# Mutating a nanobody against the flagellar secretion chaperone FliS

Target, bacterial FliS: MKKNPFQKYKNTSVESASREKLLLMMYEGAIKYVKKALLAIENQNIAERGMNVGYAYDVIMELNNTLNHEVGGEVAKNLEQLYLFMTTELIKANINADKEKLQSVLKILETLYDGWVQAIEKLKKEATAS

Starting nanobody, numbered sequentially along the chain: QVQLVESGGGLVQAGGSLRLSCAASRRISGRYDSAWFRQAPGKEREFVAKIGGHRNFTTYGDSVKGRFTISRDNAEYLVYLQMDSLKPEDTAVYYCAAGRFYGGLESAEDAAYWGQGTQVTVSS

The predicted pose of the binder on its target:
């Protein structure tokens, strides 16, 4: 079998990432797509806006689909409500090229992302202190 | 472990056309983007095209825009690259890739699965 020169990237791929790393990568992706949609509004690029809003929608729905309500309880329910709110705002924002709705979604995503980063770092410190 | 298998490469004269196909050895679960990359001898990798999202959004590298068309058949788990108006500069090994859609598959680092590659040679 002839070696593929791109094989070296396989071990850093999304497929091999831990659960926590996958979660953070999803937020990073959604944040990136919302930022690109905001830029597309500034550049009056309707096609780029639609594409990036669509990707952001898909990532947030994937986050919603991965919620574990049995373990997460009230936290999972609150996250579900936030995710569904954000997907609704994305649809409305894309209809009217509404920067304020995209900026609201971006702020929620960044707030949740920062919360997850801090929570994961705290868990790592507690594990090594034991 | 999923492997991607490319087909449809070969020798063609400049101005000609080829259609590349990519199939997975087994079903990839979840949502993913698909892409083509290429590498000519002595050169770095080059992004060619991506298809992804629930509406099959497409993105193309500048050097192939307008000449190449990526498509996929989700029912048969097949990805295609239609290459028209081929130039000698398109000569390369073409690799199929797949990755999670939130990774931004324009970079080889974001791919989870790779094919072995298929040679495309465009003669003048």
């Amino acid at each position: 079998m002839k070696k593929n020169p791109f094989q070296k990237y396989k071990n850093t791929s999304v497929e091999s990432a831990s659960r926590e790393k996958l979660l953070l990568m999803m937020y990073e992706g959604a944040i990136k797509y919302v930022k690109k949609a905001l830029l597309a509004i500034e550049n009056q690029n309707i096609a780029e806006r639609g594409m990036n809003v669509g990707y952001a929608y898909d990532v947030i729905m994937e986050l919603n689909n991965t919620l574990n309500h049995e373990v997460g309880g009230e936290v999972a329910k609150n996250l579900e409500q936030l995710y569904l709110f954000m997907t609704t705002e994305l649809i409305k924002a894309n209809i009217n090229a509404d920067k304020e709705k995209l900026q609201s979604v971006l702020k929620i995503l960044e707030t949740l992302y920062d919360g997850w980063v801090q929570a994961i770092e705290k868990l790592k410190k507690e594990a090594t202190a034991s | 472990q999923v492997q991607l298998v490319e087909s449809g490469g070969g020798l063609v004269q400049a101005g000609g056309s080829l259609r590349l196909s990519c199939a997975a050895s087994r079903r990839i679960s979840g949502r993913y983007d698909s892409a083509w990359f290429r590498q000519a001898p002595g050169k770095e990798r080059e992004f060619v095209a991506k298809i992804g999202g629930h509406r099959n959004f497409t993105t193309y590298g500048d050097s192939v825009k307008g000449r190449f068309t990526i498509s996929r058949d989700n029912a048969e788990y097949l990805v295609y690259l239609q290459m028209d108006s081929l130039k000698p500069e398109d000569t390369a090994v073409y690799y199929c890739a797949a990755g999670r859609f939130y990774g931004g598959l324009e970079s080889a680092e974001d791919a989870a699965y790779w094919g072995q590659g298929t040679q495309v040679t465009v003669s003048s």

Every structure and outcome here is computed, and none comes from a binding experiment.

## CDR2 and CDR3 contacts

The first mutant carries Lys50→Arg in CDR2, where the lysine only grazes target Tyr55. It ranks lower than the starting design, which remains the parent, meaning the best design so far. The mutant cannot be placed reliably on the target. Arginine keeps the charge, so its broader tip may be what fits poorly.

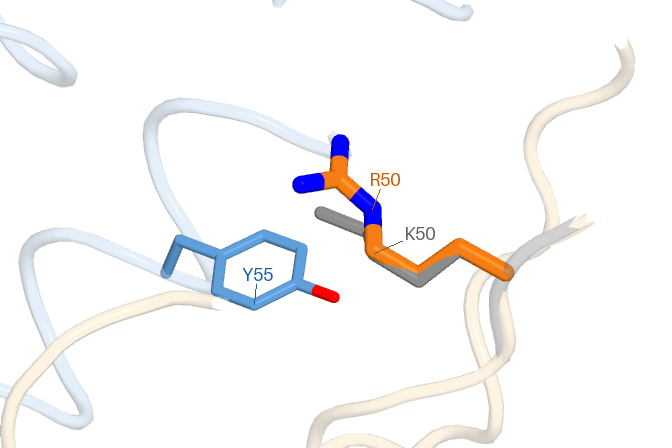
Lys50→Arg overlaid on the parent's pose near target Tyr55, with the old side chain gray, the new one orange and the target blue. Here and below, any dashes link polar atoms that lie close in one sampled model; the text counts only contacts that most of the models share.

Ala112→Leu enlarges a CDR3 residue that has no consistent target contact. The ranking hardly moves, and the parent stays. Leu112 just brushes target Val14, probably burying too little surface to matter. Elsewhere, binder Arg55 and Glu106 gain contacts while binder Asp33 and His54 lose some.

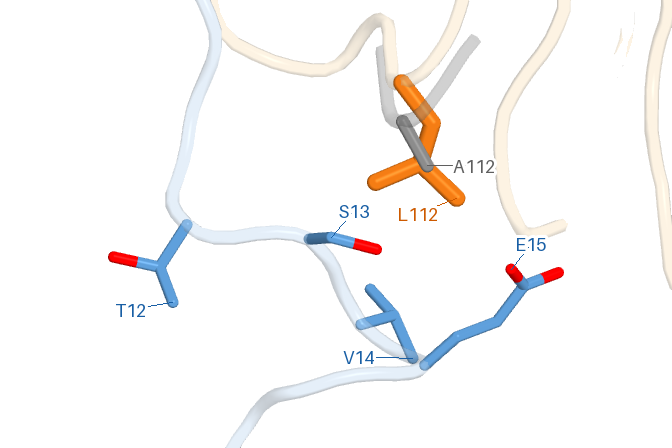
Ala112→Leu beside target Thr12, Ser13, Val14 and Glu15.

Tyr102→Phe removes the hydroxyl from a CDR3 ring that rests against target Met25, Met26 and Val59. This is expected to reduce affinity sharply, so tyrosine is retained. No dependable binding pose emerges. Phenylalanine would seem well suited to such nonpolar neighbors, and the parent's contacts do not explain why the hydroxyl appears so important.

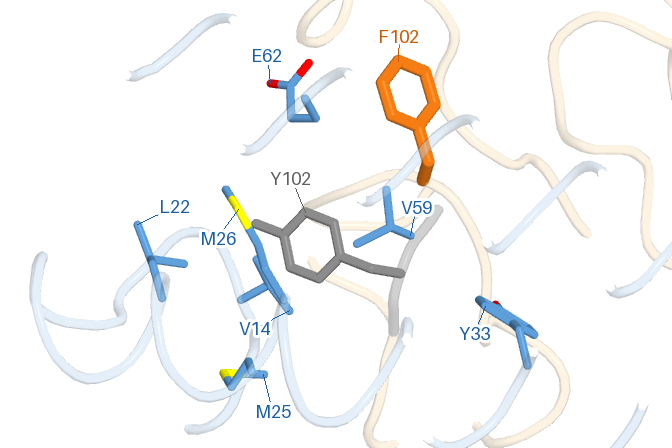
Tyr102→Phe overlaid on the parent's pose, among target residues including Met25, Met26, Tyr33 and Val59.

Phe57→Tyr adds a hydroxyl to the CDR2 ring lying against target Gly50, Met51 and Tyr55. The mutant ranks level with the parent and is not adopted. Tyr57 still meets target Met51 and Tyr55 and now hydrogen bonds to the backbone of Gly50. The pose shifts, however, and binder Asp33 loses its hold on target Tyr55, so gains and losses may cancel.

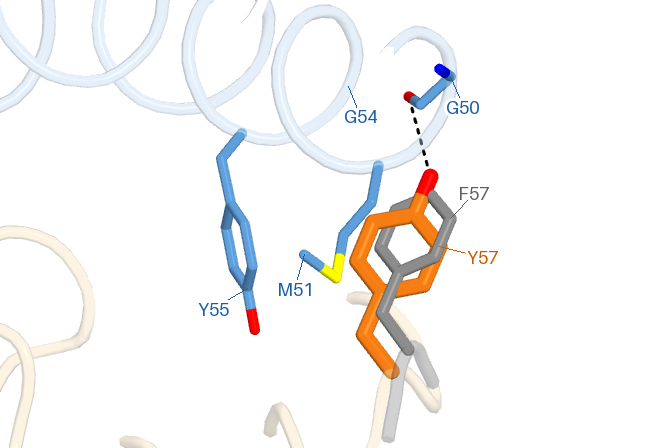
Phe57→Tyr with target Gly50, Met51, Gly54 and Tyr55.

Ala112→Phe and Tyr113→Phe come together in CDR3. The alanine has no stable partner, while the tyrosine leans on target Glu15 and hydrogen bonds to it. Predicted affinity is essentially unchanged, and the parent stands. In the shifted pose, neither phenylalanine holds a lasting target contact, which suggests that the bond to Glu15 is dispensable, at least in this pairing.

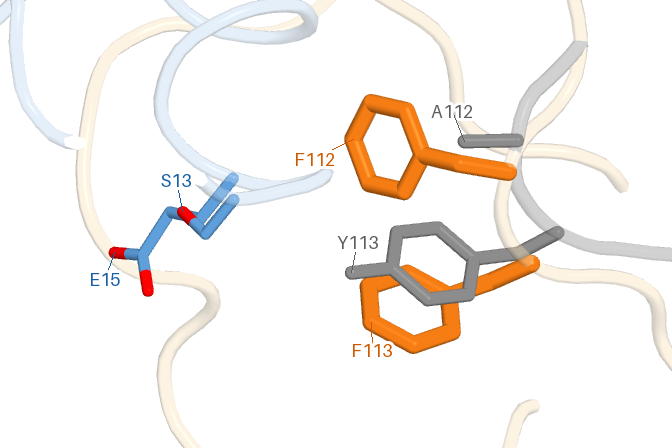
Ala112→Phe and Tyr113→Phe near target Ser13 and Glu15.

Thr59→Asn alters a CDR2 residue in glancing contact with target Met51. It ranks lower and is dropped. The mutant has no trustworthy pose, and so light a contact explains little. One possibility is that threonine, whose branched side chain favors β-strands, supports the local backbone better than asparagine.

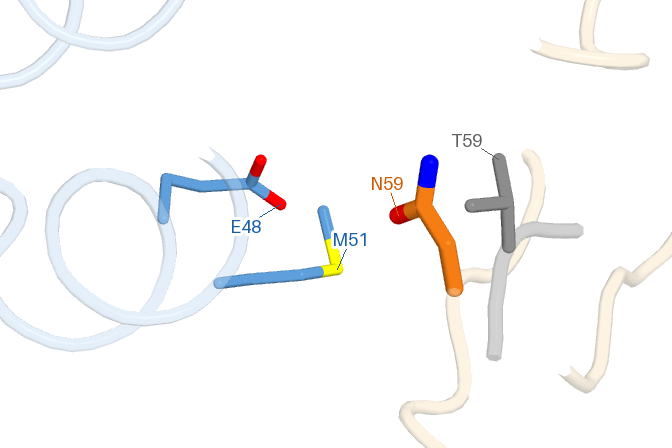
Thr59→Asn near target Glu48 and Met51.

## CDR1, CDR2 and the target helix bearing Asp58 and Glu62

His54→Arg replaces a CDR2 histidine that sits against target Asp58 and hydrogen bonds to it through both backbone and side chain. The mutant ranks higher and becomes the parent. Arg54 still lies against Asp58 and trades the hydrogen bonds for a salt bridge with target Glu62. As the pose shifts, binder Arg55 also engages target Gly54. A long, positive side chain probably suits these two acidic residues, which lie one helical turn apart.

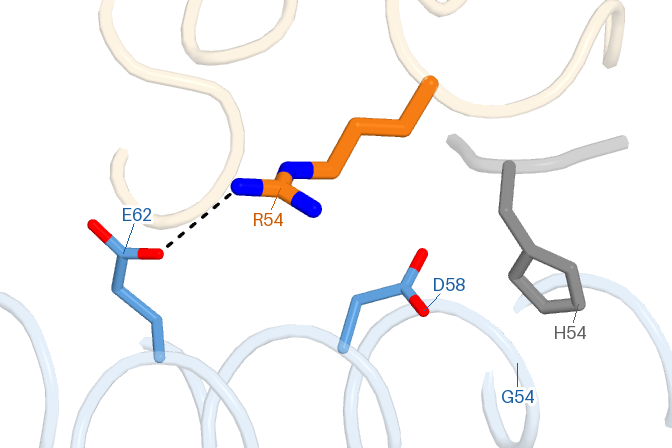
His54→Arg with target Gly54, Asp58 and Glu62.

In CDR1, Arg31→Trp changes a residue that forms its own salt bridge with target Glu62 in the new parent. The mutation is expected to reduce affinity and is not kept. The pose moves, and Trp31 finds no regular partner. A bulky neutral ring apparently cannot make up for the lost charge pair.

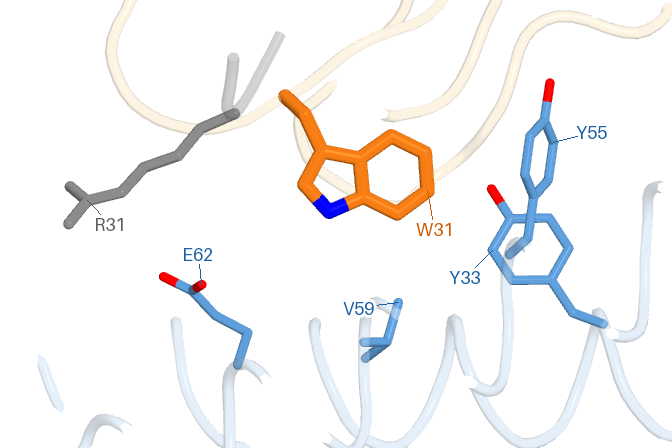
Arg31→Trp with target Tyr33, Tyr55, Val59 and Glu62.

Arg55→Ile exchanges a CDR2 arginine that lies across target Gly54 and Asp58, hydrogen bonding to the backbone of the first and forming a salt bridge with the second. The mutant ranks far lower, so Arg55 stays. No convincing complex is predicted. Isoleucine is shorter and its side chain can make neither polar interaction, which likely accounts for the drop.

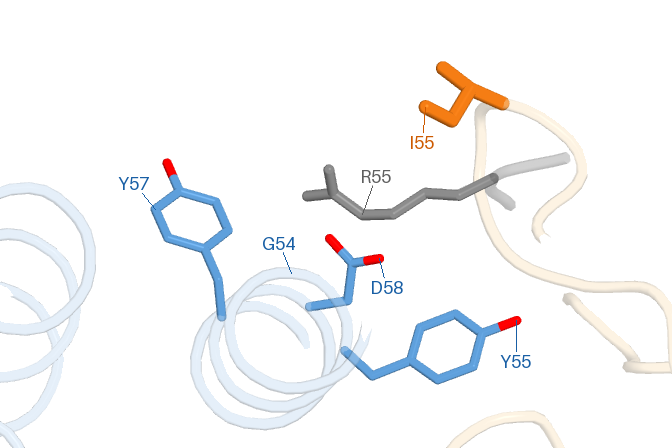
Arg55→Ile overlaid on the parent's pose, with target Gly54, Tyr55, Tyr57 and Asp58.

Arg55→His is paired with Phe57→Val, changing the same arginine along with the ring that now covers target Gly50 and Met51. Together they are expected to reduce affinity greatly, and both are discarded. The binding pose is again uncertain. Histidine is shorter than arginine and mostly neutral, and valine offers less surface than phenylalanine, so either or both could be responsible.

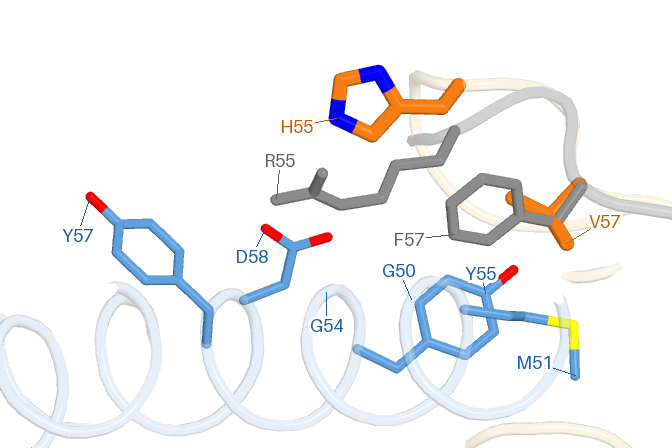
Arg55→His and Phe57→Val overlaid on the parent's pose, near target Gly50, Met51, Gly54 and Asp58.

Ile28→Leu moves the branch point of a CDR1 side chain that makes no sustained contact with FliS. This mutant ranks higher and takes over as the parent. Leu28 has no steady partner either. The pose shifts, with binder Arg54 coming away from target Asp58 and binder Arg55 losing its hydrogen bond to target Gly54. These contacts do not explain the gain, which may come indirectly from the shape of the loop.

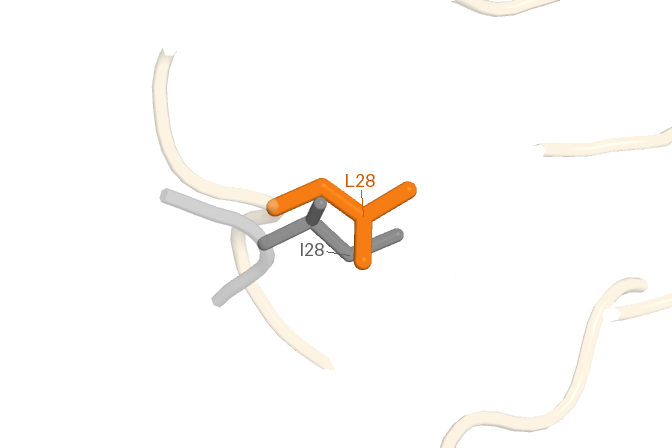
Ile28→Leu, with no target residue near enough to draw.

Arg54→Thr puts a short, neutral side chain in place of the CDR2 arginine paired with target Glu62. It ranks lower, and the parent keeps Arg54. Thr54 hydrogen bonds to target Asp58 instead. In the altered pose, binder Asp33 parts from target Tyr55, and binder Glu106 loses its salt bridge with target Lys36. Histidine and threonine both bond to Asp58 and both trail arginine, suggesting that reach and charge count for more here.

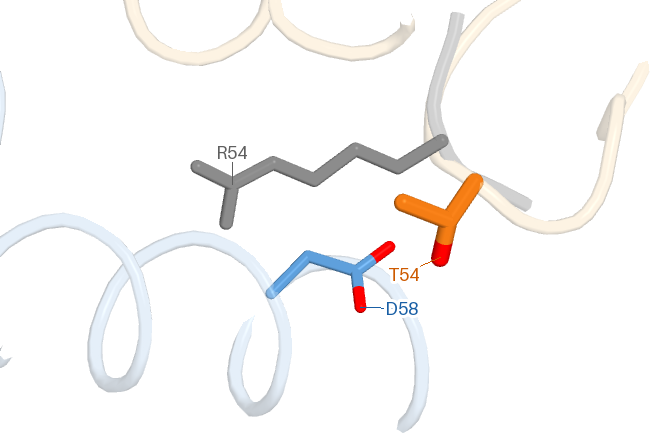
Arg54→Thr beside target Asp58, with the parent overlaid on the mutant's pose.

Arg31→Lys in CDR1 arrives with Ala108→Pro in CDR3. The arginine rests on target Glu62 in a salt bridge, and the alanine has no persistent contact. The pair is expected to enhance affinity, and both mutations pass into the parent. Lys31 preserves the packing and the salt bridge, Pro108 gains no partner, and binder Arg54 settles back against target Asp58. Lysine may fit better or proline may stiffen the loop, but their effects cannot be separated.

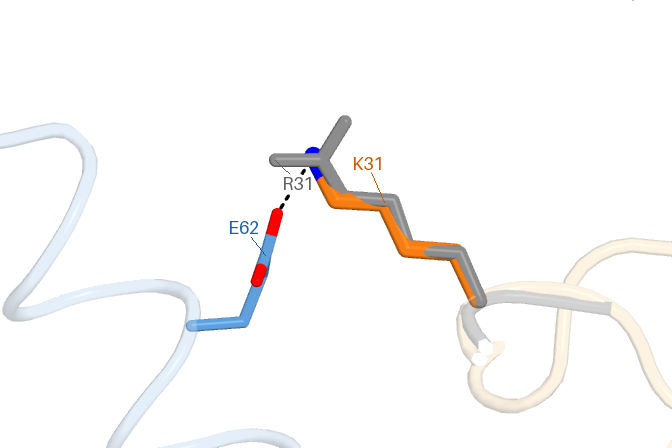
Arg31→Lys beside target Glu62, with the previous parent overlaid on the mutant's pose.

## Around target Tyr55 and Glu15

Asp33→Val replaces the CDR1 aspartate that touches target Tyr55 and hydrogen bonds to it. The mutant ranks far lower and is set aside. It yields no reliable pose. Valine's side chain cannot accept a hydrogen bond, but the Phe57→Tyr mutant loses that same bond without penalty, so the aspartate may also help organize the binder's loops.

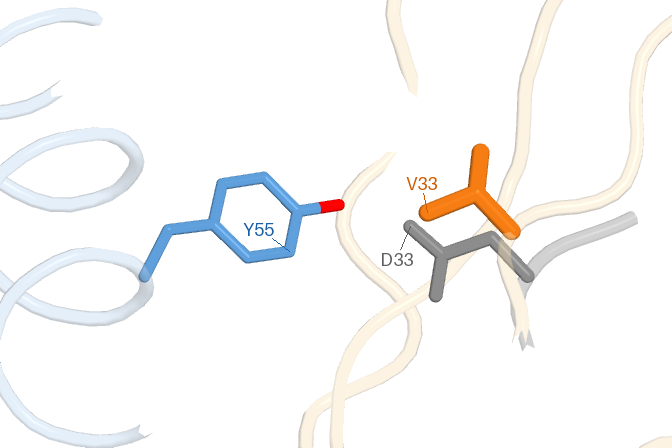
Asp33→Val beside target Tyr55.

Phe101→Val shrinks a CDR3 residue whose ring spans target Tyr55, Asp58 and Val59 and whose backbone hydrogen bonds to target Tyr33. A large reduction in affinity is expected, so Phe101 remains. Val101 keeps the backbone bond but packs against Tyr55 alone. The pose shifts, and binder Arg100 displaces Lys31 as a partner of target Glu62. The new contacts seem unable to replace the ring's broad coverage of the helix.

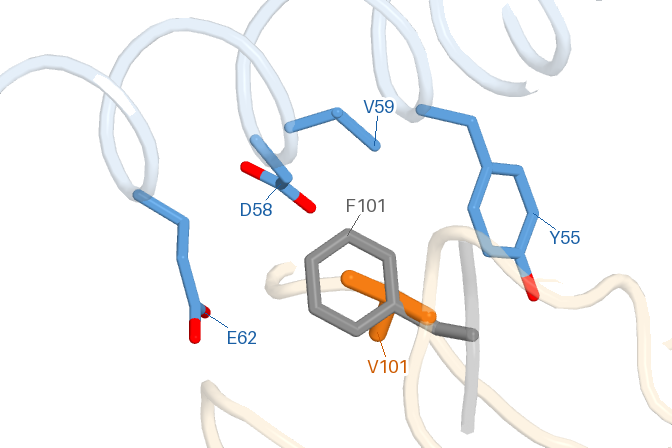
Phe101→Val with target Tyr55, Asp58, Val59 and Glu62.

Phe57→Trp enlarges the CDR2 ring, which in this parent contacts target Met51 and Tyr55. The two designs rank about equally, and phenylalanine stays. Trp57 keeps both contacts and adds target Gly54, but binder Arg55 loses its packing there, as does binder Arg54 on target Asp58. The larger ring appears merely to redistribute contact within the loop.

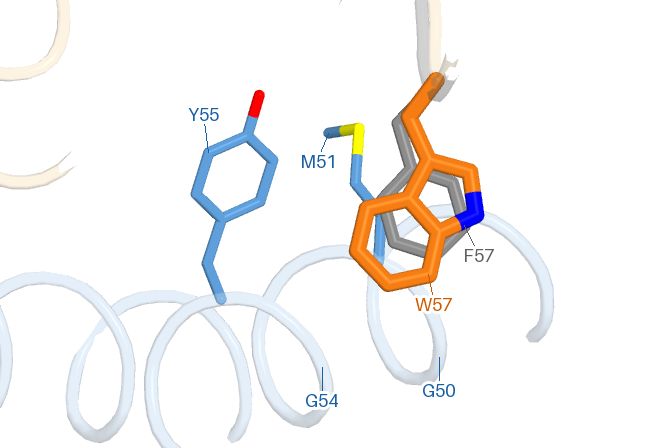
Phe57→Trp with target Gly50, Met51, Gly54 and Tyr55.

Ala112→Val and Tyr113→Gly change two CDR3 neighbors, an alanine that now skims target Val14 and a tyrosine that hydrogen bonds to target Glu15. The mutant ranks far lower, leaving the parent in place. Val112 packs against Val14, but Gly113 has no lasting contact, and binder Asp33 and Phe101 both lose packing on target Tyr55. Since the earlier Phe113 mutant tolerates losing the Glu15 bond, the missing ring or glycine's flexibility is a likelier cause, though valine may contribute.

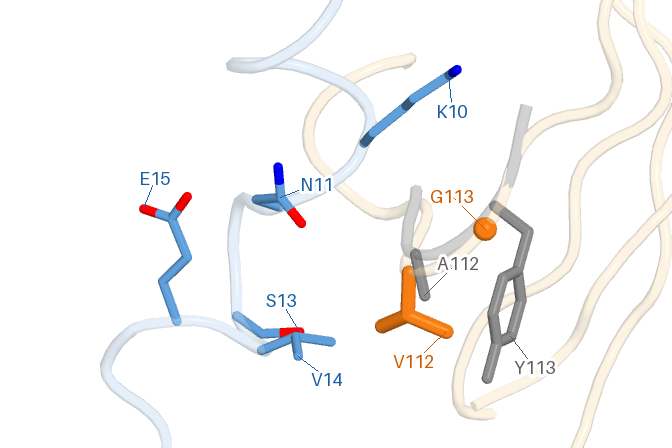
Ala112→Val and Tyr113→Gly near target Lys10, Asn11, Ser13, Val14 and Glu15.

## The whole interface

The best design carries Ile28→Leu, Arg31→Lys, His54→Arg and Ala108→Pro. It ranks far higher than the starting nanobody, and its interface is predicted with moderate confidence.

Final sequence: QVQLVESGGGLVQAGGSLRLSCAASRRLSGKYDSAWFRQAPGKEREFVAKIGGRRNFTTYGDSVKGRFTISRDNAEYLVYLQMDSLKPEDTAVYYCAAGRFYGGLESPEDAAYWGQGTQVTVSS

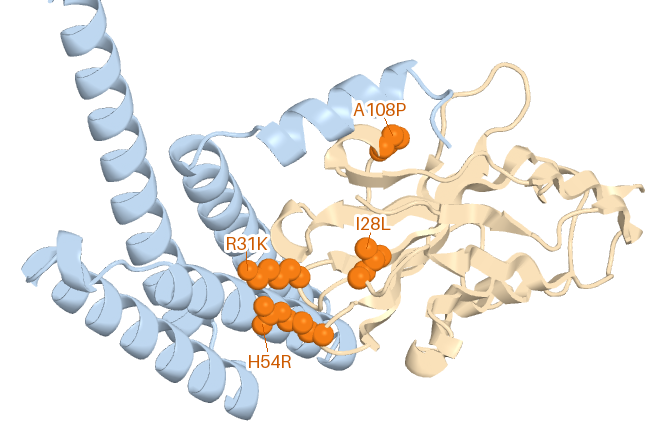
The final complex, with FliS pale blue, the nanobody pale orange and the side chains that differ from the start as orange spheres.

On this helical surface, the predictions favor a binder with aromatic packing flanked by positive charge. In CDR3, they favor Phe101 across target Tyr55, Asp58 and Val59, and Tyr102, hydroxyl included, against target Met25, Met26 and Val59. Binder position 57 accepts phenylalanine, tyrosine or tryptophan over target Met51 and Tyr55.

Long basic side chains are preferred at binder positions 31, 54 and 55, facing target Asp58 and Glu62. Binder Asp33 is favored beside target Tyr55, and a ring probably helps at binder position 113. Binder Glu106 pairs with target Lys36, though no mutant tests it directly. Away from the contacts, the binder benefits from Leu28, while Pro108 is supported only together with Lys31.

The predictions argue against replacing the basic residues with neutral ones, trading the interface rings for small side chains, or making binder Asp33 nonpolar. They also disfavor the seemingly mild Lys50→Arg, Thr59→Asn and Tyr102→Phe, and show no benefit from extra bulk at binder positions 57 or 112.